Molecular recognition of VPS35 homolog B by a helical minibinder

A cysteine, set among leucines, alanines and phenylalanines, marks a largely nonpolar helical face of VPS35 homolog B from Pentapetalae. Its partner here is a 74-residue minibinder with two helices. All structures and binding effects in this account come from computation, and none from measurement.

Target sequence: MVVASNADLGSKPPSSALSVRFQTVETLSNISAPELALQLFLQCAEAANDCDLEPVAYVFFTQAFILYEEEISDSRAQITAIHLIIETLQRMHVFGVENRDTLTHKATRYSAKLLKKPDQ

Starting binder: SMSKKNQRKLNIIKKKVRKIHDGVVEKEIKRDPEKAKKNKEKYKSLLDYLLELVEAAFEEYDKEEKKKKKKKKN

Backbone model:
């Protein structure tokens, strides 16, 4: 079971196959350069998008959000990260309506939180 | 086991992921060589993780294709 999947939705569990094969939280805790890792996850999501592989793209995009939530605490880094997330999503076409709405809603929520705490 | 079509797709995306990782690391080496030197082993670990994510997601992709074939047959 992936921790992020339980916290995110409360409506429909993610596919169990996506949750079985990796220890997402432990691996992310070992990453000492979270901004670099975020950039990598988003670029890999675009690569999967270009290959028309929606499940792969969704996994990478979800990993980017988990990293944002758990490892990026500096306000300036958060602004840079959410901007990059939004730009990446705007360039992608592979997601069906449900997945795109889920990712867009999440990005919008985080963006709104940052606007209420302007820190430059 | 995975179909020949999906094995080719997997190989293509793994190659793209490795190229992306290497490019990002190269930029970091140019930006801050001392930090990049300290993080070399962590960059290798990150690549391994990226490739593991690709394989896990692709197993999901392959399973969903098999479900579609079974549903169509029934």
């Amino acid at each position: 079971m992936v921790v992020a999947s339980n916290a995110d939705l409360g409506s429909k569990p993610p596919s169990s196959a996506l949750s079985v094969r990796f220890q997402t939280v432990e691996t992310l805790s070992n990453i000492s350069a979270p901004e670099l890792a975020l950039q990598l996850f988003l670029q890999c999501a675009e690569a999967a998008n270009d290959c028309d592989l929606e499940p792969v793209a969704y996994v990478f995009f979800t990993q980017a959000f988990i990293l944002y939530e758990e490892e990026i605490s500096d306000s300036r880094a958060q602004i840079t990260a959410i901007h990059l997330i939004i730009e990446t999503l705007q360039r992608m076409h592979v997601f069906g309506v449900e997945n795109r709405d889920t990712l867009t809603h999440k990005a919008t929520r985080y963006s709104a939180k940052l606007l209420k705490k302007p820190d430059q | 086991s995975m179909s020949k079509k999906n094995q080719r797709k997997l190989n293509i995306i793994k190659k793209k992921v490795r190229k992306i990782h290497d490019g990002v690391v190269e930029k970091e080496i140019k930006r801050d060589p001392e930090k990049a030197k300290k993080n070399k082993e962590k960059y290798k670990s990150l690549l391994d993780y990226l490739l593991e994510l690709v394989e896990a997601a692709f197993e999901e992709y392959d399973k969903e294709e098999k479900k579609k074939k079974k549903k169509k047959k029934n």

Each candidate carries one or more substitutions in the binder and is compared with the parent sequence, meaning the best design up to that point. The starting binder has no reliably modelled position on the target.

1. Val17Leu, in the first helix, is predicted to hurt binding. Leucine keeps the position nonpolar, adding a carbon and moving the branch point away from the backbone. Neither version docks reliably, so no particular contact accounts for the decline, and valine stays.

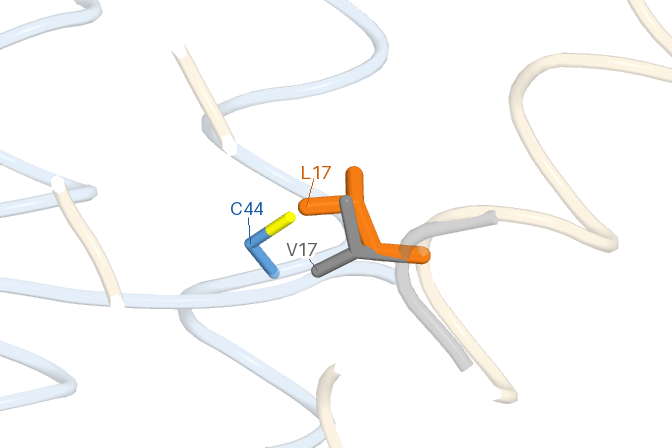
Val17Leu near target Cys44, with the old side chain in gray, the new one in orange and target residues in blue. Here and below, any dashes link polar atoms that lie close in one sampled model; some don't hold up in repeat predictions, and the text doesn't count them.

2. Asn39His/Lys42His/Tyr49Trp/Phe58Asp seems, in the model, to leave affinity about where it was. These second-helix substitutions add two imidazoles, enlarge one aromatic ring and replace another with an acid. A tie between two uncertain complexes says little about what each position tolerates, and the set is not adopted.

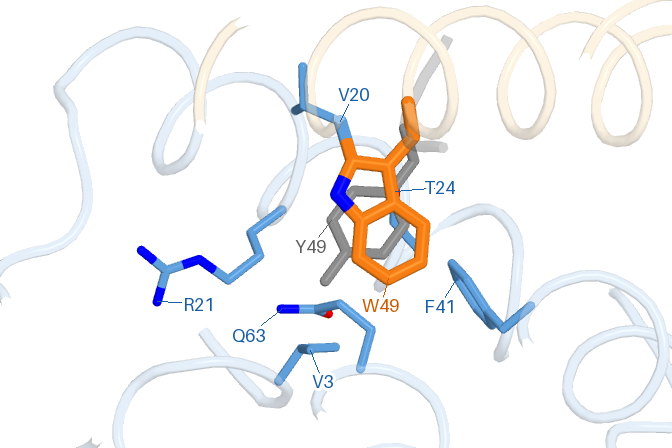
Tyr49Trp with target Val20, Arg21, Thr24, Phe41 and Gln63.

3. For Val17Ile, the computation gives weaker binding to the target. Isoleucine preserves valine's branching next to the backbone and lengthens one arm. Both larger side chains tried here fare worse, which may indicate limited room, although there is no dependable pose to confirm it.

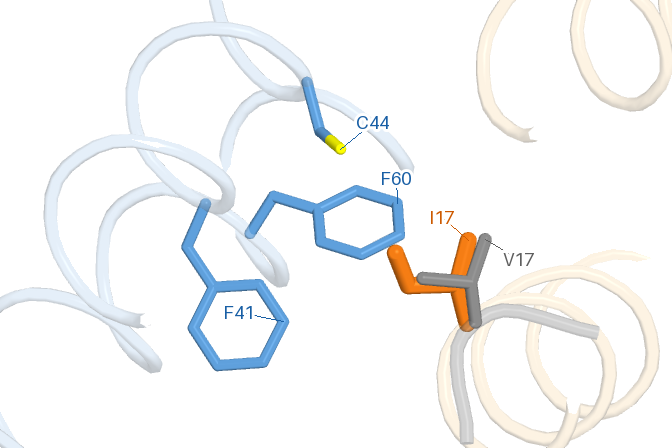
Val17Ile with target Phe41, Cys44 and Phe60.

4. With Lys4Pro, the modelled complex appears less stable than that of the parent sequence. Proline removes a positive charge and constrains the backbone near the start of the first helix. Either could matter, but the binder's placement is uncertain before and after. Lysine is kept.

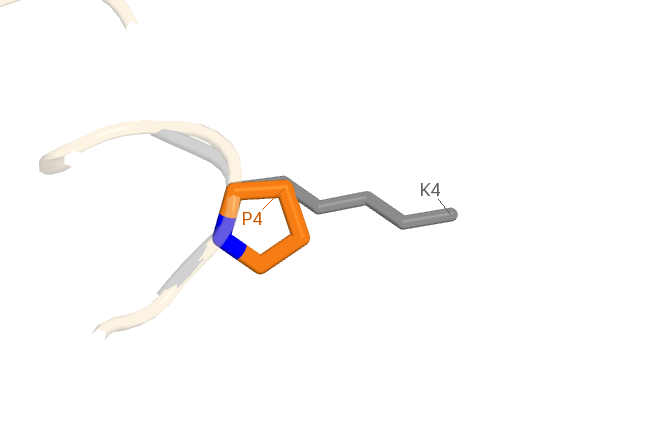
Lys4Pro, with no target residue close enough to be drawn.

5. Tyr61Arg is expected neither to help nor to hurt binding appreciably. A flexible, positively charged side chain replaces an aromatic ring late in the second helix. The binder still finds no definite site, so the result reveals little about this position, and tyrosine remains.

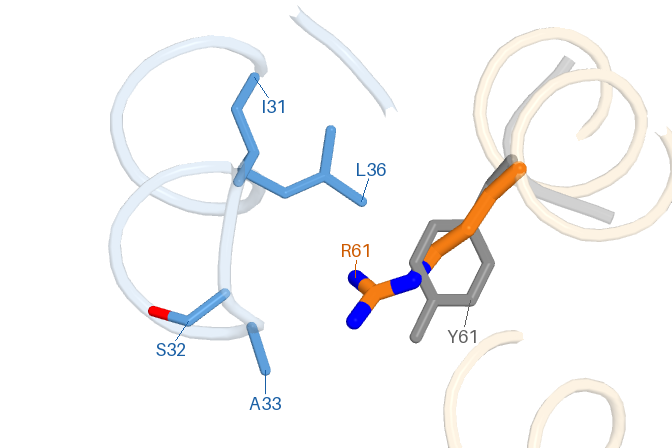
Tyr61Arg with target Ile31, Ser32, Ala33 and Leu36.

6. Tyr49Glu/Glu60Arg/Tyr61Thr/Lys63Gly seems to diminish the predicted affinity. The second helix loses two aromatic rings, has its charges rearranged and acquires a glycine, which generally weakens a helix. With four simultaneous changes and no trustworthy pose, the cause cannot be located. None is retained.

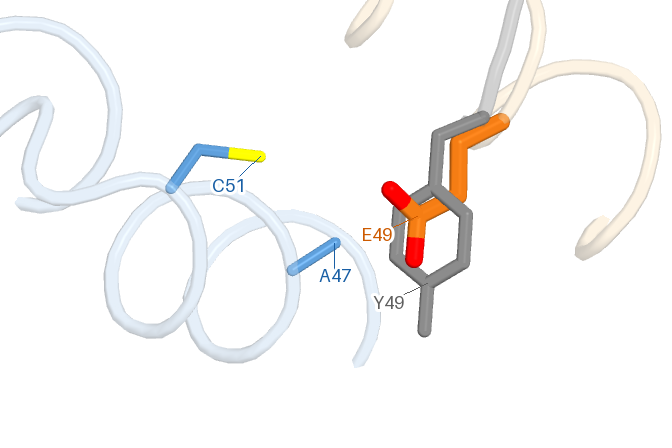
Tyr49Glu with target Ala47 and Cys51.

7. Computed binding is weaker for Leu46Ala. Alanine suits the second helix but offers much less nonpolar surface than leucine. Losing that surface is a plausible cost, though neither model defines contacts that would demonstrate it. The starting binder remains the parent sequence.

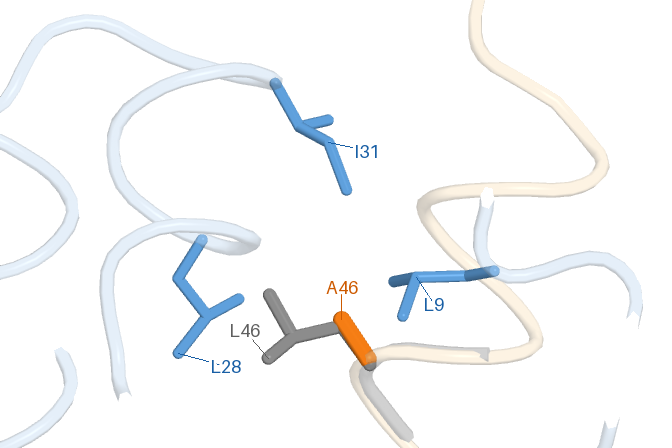
Leu46Ala with target Leu9, Leu28 and Ile31.

8. Carrying Ile29Val/Tyr49Lys/Ala57Gly/Glu64Gln, the complex is predicted to be more stable than that of the parent sequence, and a definite pose emerges. In the second helix, Lys49 rests against target Phe41, presumably using its hydrocarbon stem. Gly57 grazes target Pro55, Val56 and Val59, and Gln64 just reaches Pro55. Val29, in the first helix, makes no consistent contact. The gain cannot be assigned to any one substitution, and all four pass into the new parent sequence.

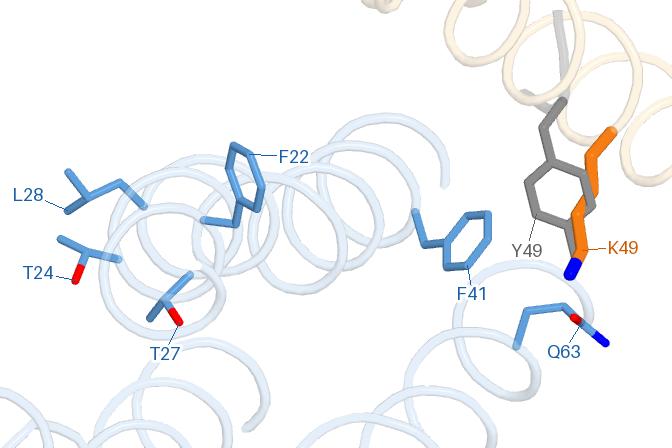
Tyr49Lys with target Thr24, Thr27, Leu28, Phe41 and Gln63.

9. Lys49Glu is predicted to hurt binding severely. The lysine lay against target Phe41, whereas with glutamate the whole pose becomes uncertain. Glutamate has a shorter hydrocarbon stem and the opposite charge, so it probably covers the aromatic ring less well and brings a carboxylate close to nonpolar surface. Length and charge are not separated by this comparison. Lysine stays.

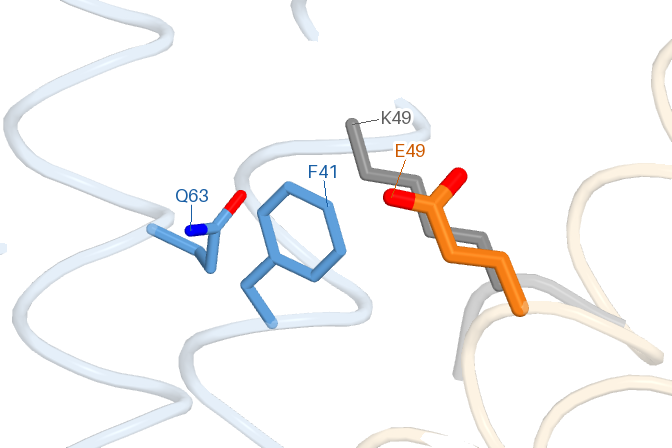
Lys49Glu with target Phe41 and Gln63.

10. Val24Gly seems to enhance the modelled affinity greatly. Valine in the first helix pressed against target Leu36 and Leu40, which glycine only brushes. Binder Lys35 also gives up a hydrogen bond to the backbone of target Leu28 and its contact with Ser29. These losses do not themselves explain a gain, but removing the side chain may let the helix settle more comfortably over the two leucines. Gly24 joins the parent sequence.

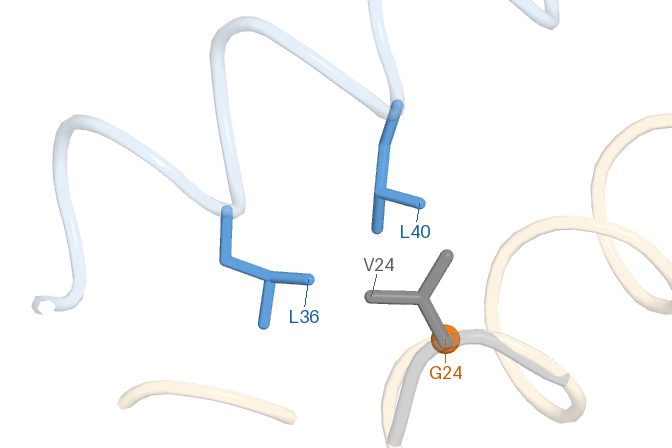
Val24Gly with target Leu36 and Leu40.

11. The computation gives much weaker binding for His21Tyr. Histidine, roughly one helical turn from Gly24, lies against target Leu40. Tyrosine hardly reaches that leucine, and the binder shifts on the target. The longer ring system probably cannot occupy the space that suits the compact imidazole, so histidine is kept.

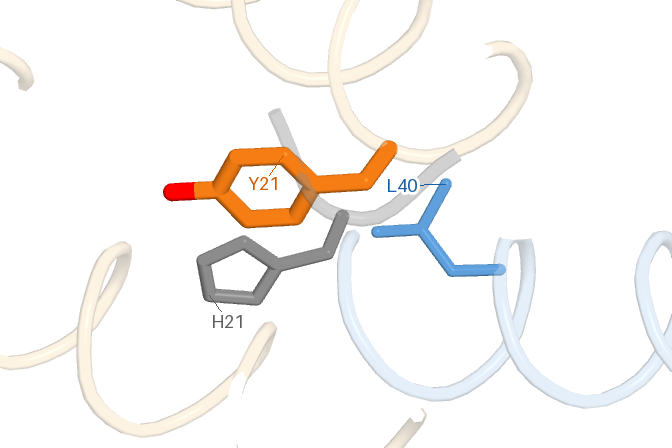
His21Tyr with target Leu40.

12. With Glu28Phe, the modelled complex appears far less stable than that of the parent sequence. Glutamate in the first helix contacts target Leu36, while the phenylalanine variant has no reliable pose. A flexible side chain can plausibly lay its stem on the leucine and leave its charged end in water, which a rigid ring cannot imitate. A nonpolar neighbor does not always call for a nonpolar residue, and Glu28 remains.

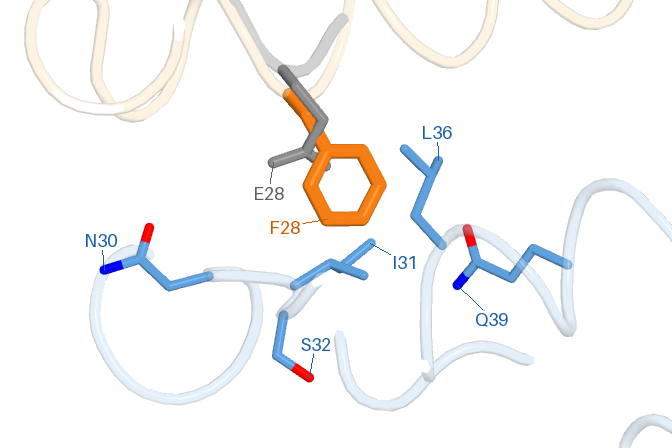
Glu28Phe with target Asn30, Ile31, Ser32, Leu36 and Gln39.

13. Ile13Phe is predicted to help binding. Isoleucine in the first helix meets target Ala47, Ala48 and Leu53. Phenylalanine keeps those partners and extends to Cys51 and Val56, probably because the small alanines leave room for a broad ring. Elsewhere, binder Lys16 loses contact with target Ala47, and binder Leu50 with target Cys44, but the wider nonpolar coverage apparently outweighs this. Phe13 is carried forward.

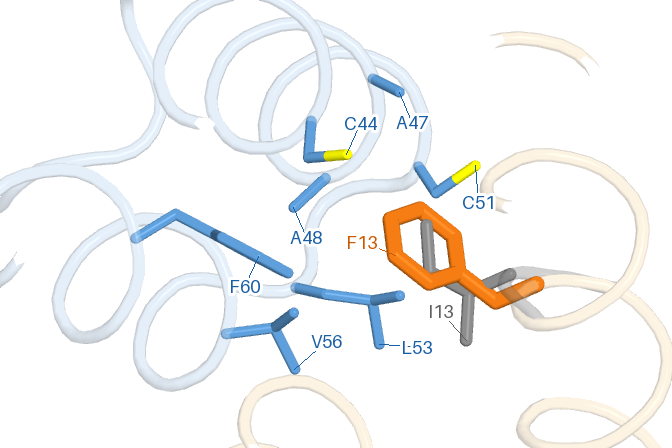
Ile13Phe with target Ala47, Ala48, Cys51, Leu53 and Val56.

14. Lys16Arg/Leu46Thr/Lys49Ala/Gly57Ala seems to diminish the computed affinity sharply. Leu46 covered target Leu36, Ala37 and Leu40, whereas the smaller, more polar threonine only skims Ile31 and Leu40. Lys49, which now lies on target Thr24 and Thr27, gives way to an alanine with no lasting contact. Position 16 moves from target Cys51 to Ala47, and Ala57 packs more fully than glycine on target Val56 and Val59. Binder Phe13 also loses target Cys51 and Leu53, and His21 loses Leu40. Reduced packing is a likely cause, though no single substitution can be blamed. The set is discarded.

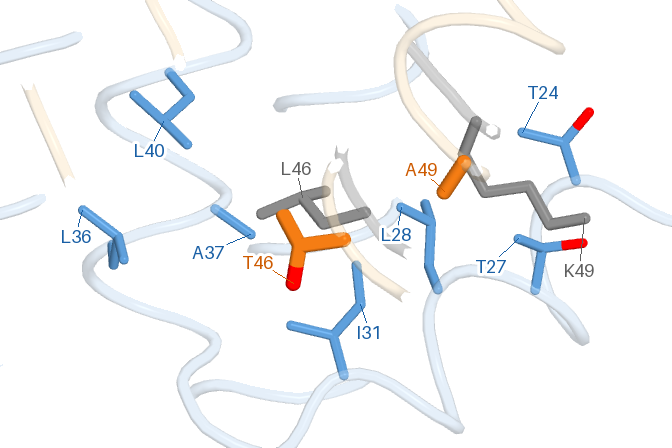
Leu46Thr/Lys49Ala with target Thr24, Thr27, Leu36, Ala37 and Leu40.

15. For Tyr61Trp, computed binding is essentially unaltered. Both rings rest on target Leu53 and Pro55, at one end of the interface. The larger indole finds no additional partner, suggesting that tyrosine already covers the available surface. The parent sequence keeps tyrosine.

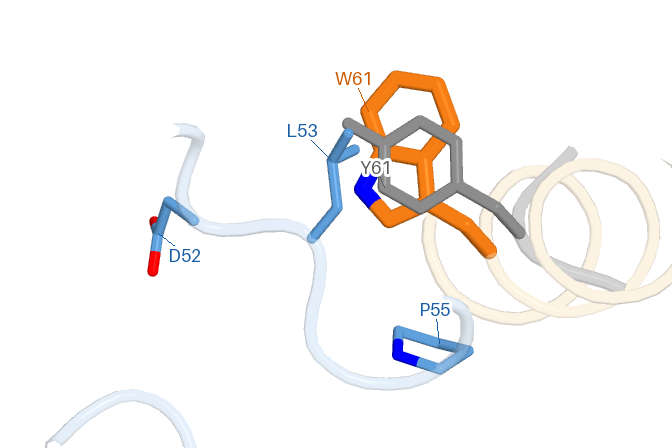
Tyr61Trp with target Asp52, Leu53 and Pro55.

16. Carrying Lys42Arg/Ser45Pro/Leu50Phe/Glu52Met, the complex is predicted to be far less stable than that of the parent sequence, and its pose becomes uncertain. Lys42 had formed hydrogen bonds to target Ser32 and the backbone of Asn30 while lying against Ile31 and Ser32. Leu50 had packed against target Leu40 and Phe41, whereas Ser45 and Glu52 only grazed target Thr27 and Gln23, respectively. Proline may disrupt the middle of the second helix, and the larger residues at 42 and 50 may fit poorly. These possibilities remain unresolved, and all four substitutions are dropped.

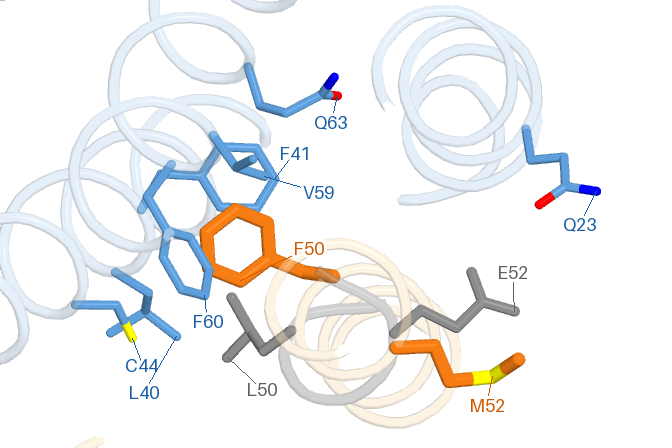
Leu50Phe/Glu52Met with target Gln23, Leu40, Phe41, Cys44 and Phe60.

17. His21Arg is expected to hurt binding badly. Arginine holds no steady contact where histidine met target Leu40, and binder Leu50 loses that leucine too. A new contact between binder Phe13 and target Phe60 does not compensate. Together with the tyrosine result, this suggests that longer side chains, aromatic or charged, fit poorly at position 21. Histidine stays.

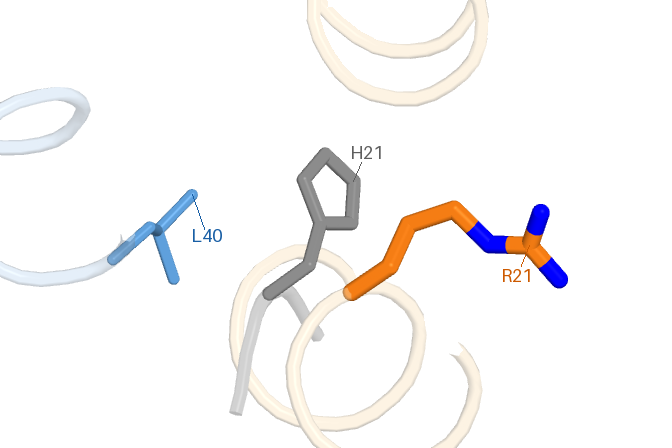
His21Arg with target Leu40.

18. Phe13Thr seems to reduce the predicted affinity greatly. Threonine maintains none of the ring's contacts with target Ala47, Ala48, Cys51, Leu53 and Val56. The binder shifts, with His21 leaving target Leu40 and Leu46 leaving target Leu36, although Leu50 regains target Cys44. The order of preference, phenylalanine over isoleucine over threonine, suggests that a large nonpolar group here anchors the wider interface. Phe13 is retained.

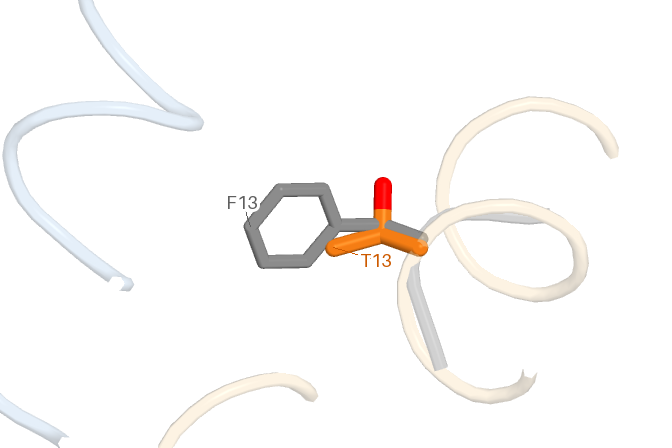
Phe13Thr, with no target residue close enough to be drawn.

19. Computed binding is much weaker for Gly24Pro/Tyr43Phe/Phe58Ala/Gln64Leu, and no dependable pose survives. In the parent sequence, Tyr43 contacts target Leu36 and Phe58 covers target Leu53 and Val56. Gly24 lightly touches target Leu36 and Leu40, as Gln64 does Pro55. A proline within the first helix and the loss of the ring at 58 are both plausible causes, but neither is tested alone. The set is not adopted.

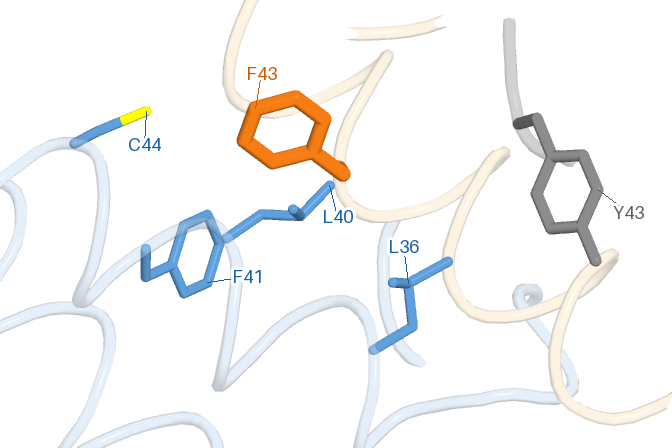
Tyr43Phe with target Leu36, Leu40, Phe41 and Cys44.

The best design overall is candidate 13, which carries Ile13Phe/Val24Gly/Ile29Val/Tyr49Lys/Ala57Gly/Glu64Gln. It has a confidently modelled interface and is predicted to bind far better than the starting binder.

Final binder: SMSKKNQRKLNIFKKKVRKIHDGGVEKEVKRDPEKAKKNKEKYKSLLDKLLELVEAGFEEYDKQEKKKKKKKKN

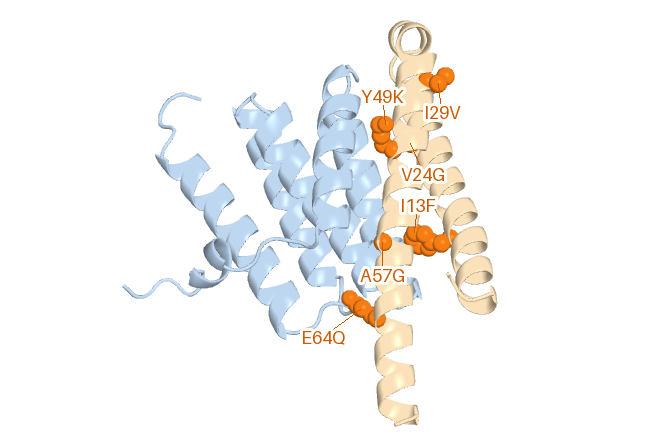
The whole final complex, with the target in pale blue, the binder in pale orange and side chains that differ from the start as orange spheres.

The predictions favor a binder that covers this nonpolar face with both helices. On the first, they favor a large hydrophobic ring at position 13, over target Ala47, Ala48, Cys51, Leu53 and Val56. Near target Leu36 and Leu40 they favor restraint, with compact histidine at 21, glycine at 24 and flexible glutamate at 28. Binder Val17 and Ile20 cover target Cys44 between these regions.

On the second helix, the favored design places Leu46 and Leu50 around target Leu40, and the long stem of Lys49 along target Thr24 and Thr27. Binder Leu53 and Val54 meet target Phe60, while the rings of Phe58 and Tyr61 cover target Leu53 and its neighbors. At the polar edge, binder Asn39 and Lys42 donate or accept hydrogen bonds at target Ser32. Many of these roles rest on the modelled contacts alone, without a single substitution to test them.

The predictions disfavor a small polar residue at binder position 13, longer side chains at 21, valine's bulk at 24, an aromatic ring at 28 and an acid at 49. Every candidate with a new helical proline also fares worse, though usually alongside other changes. Added bulk is favored where the target appears to have room for it, as over Ala47 and Ala48.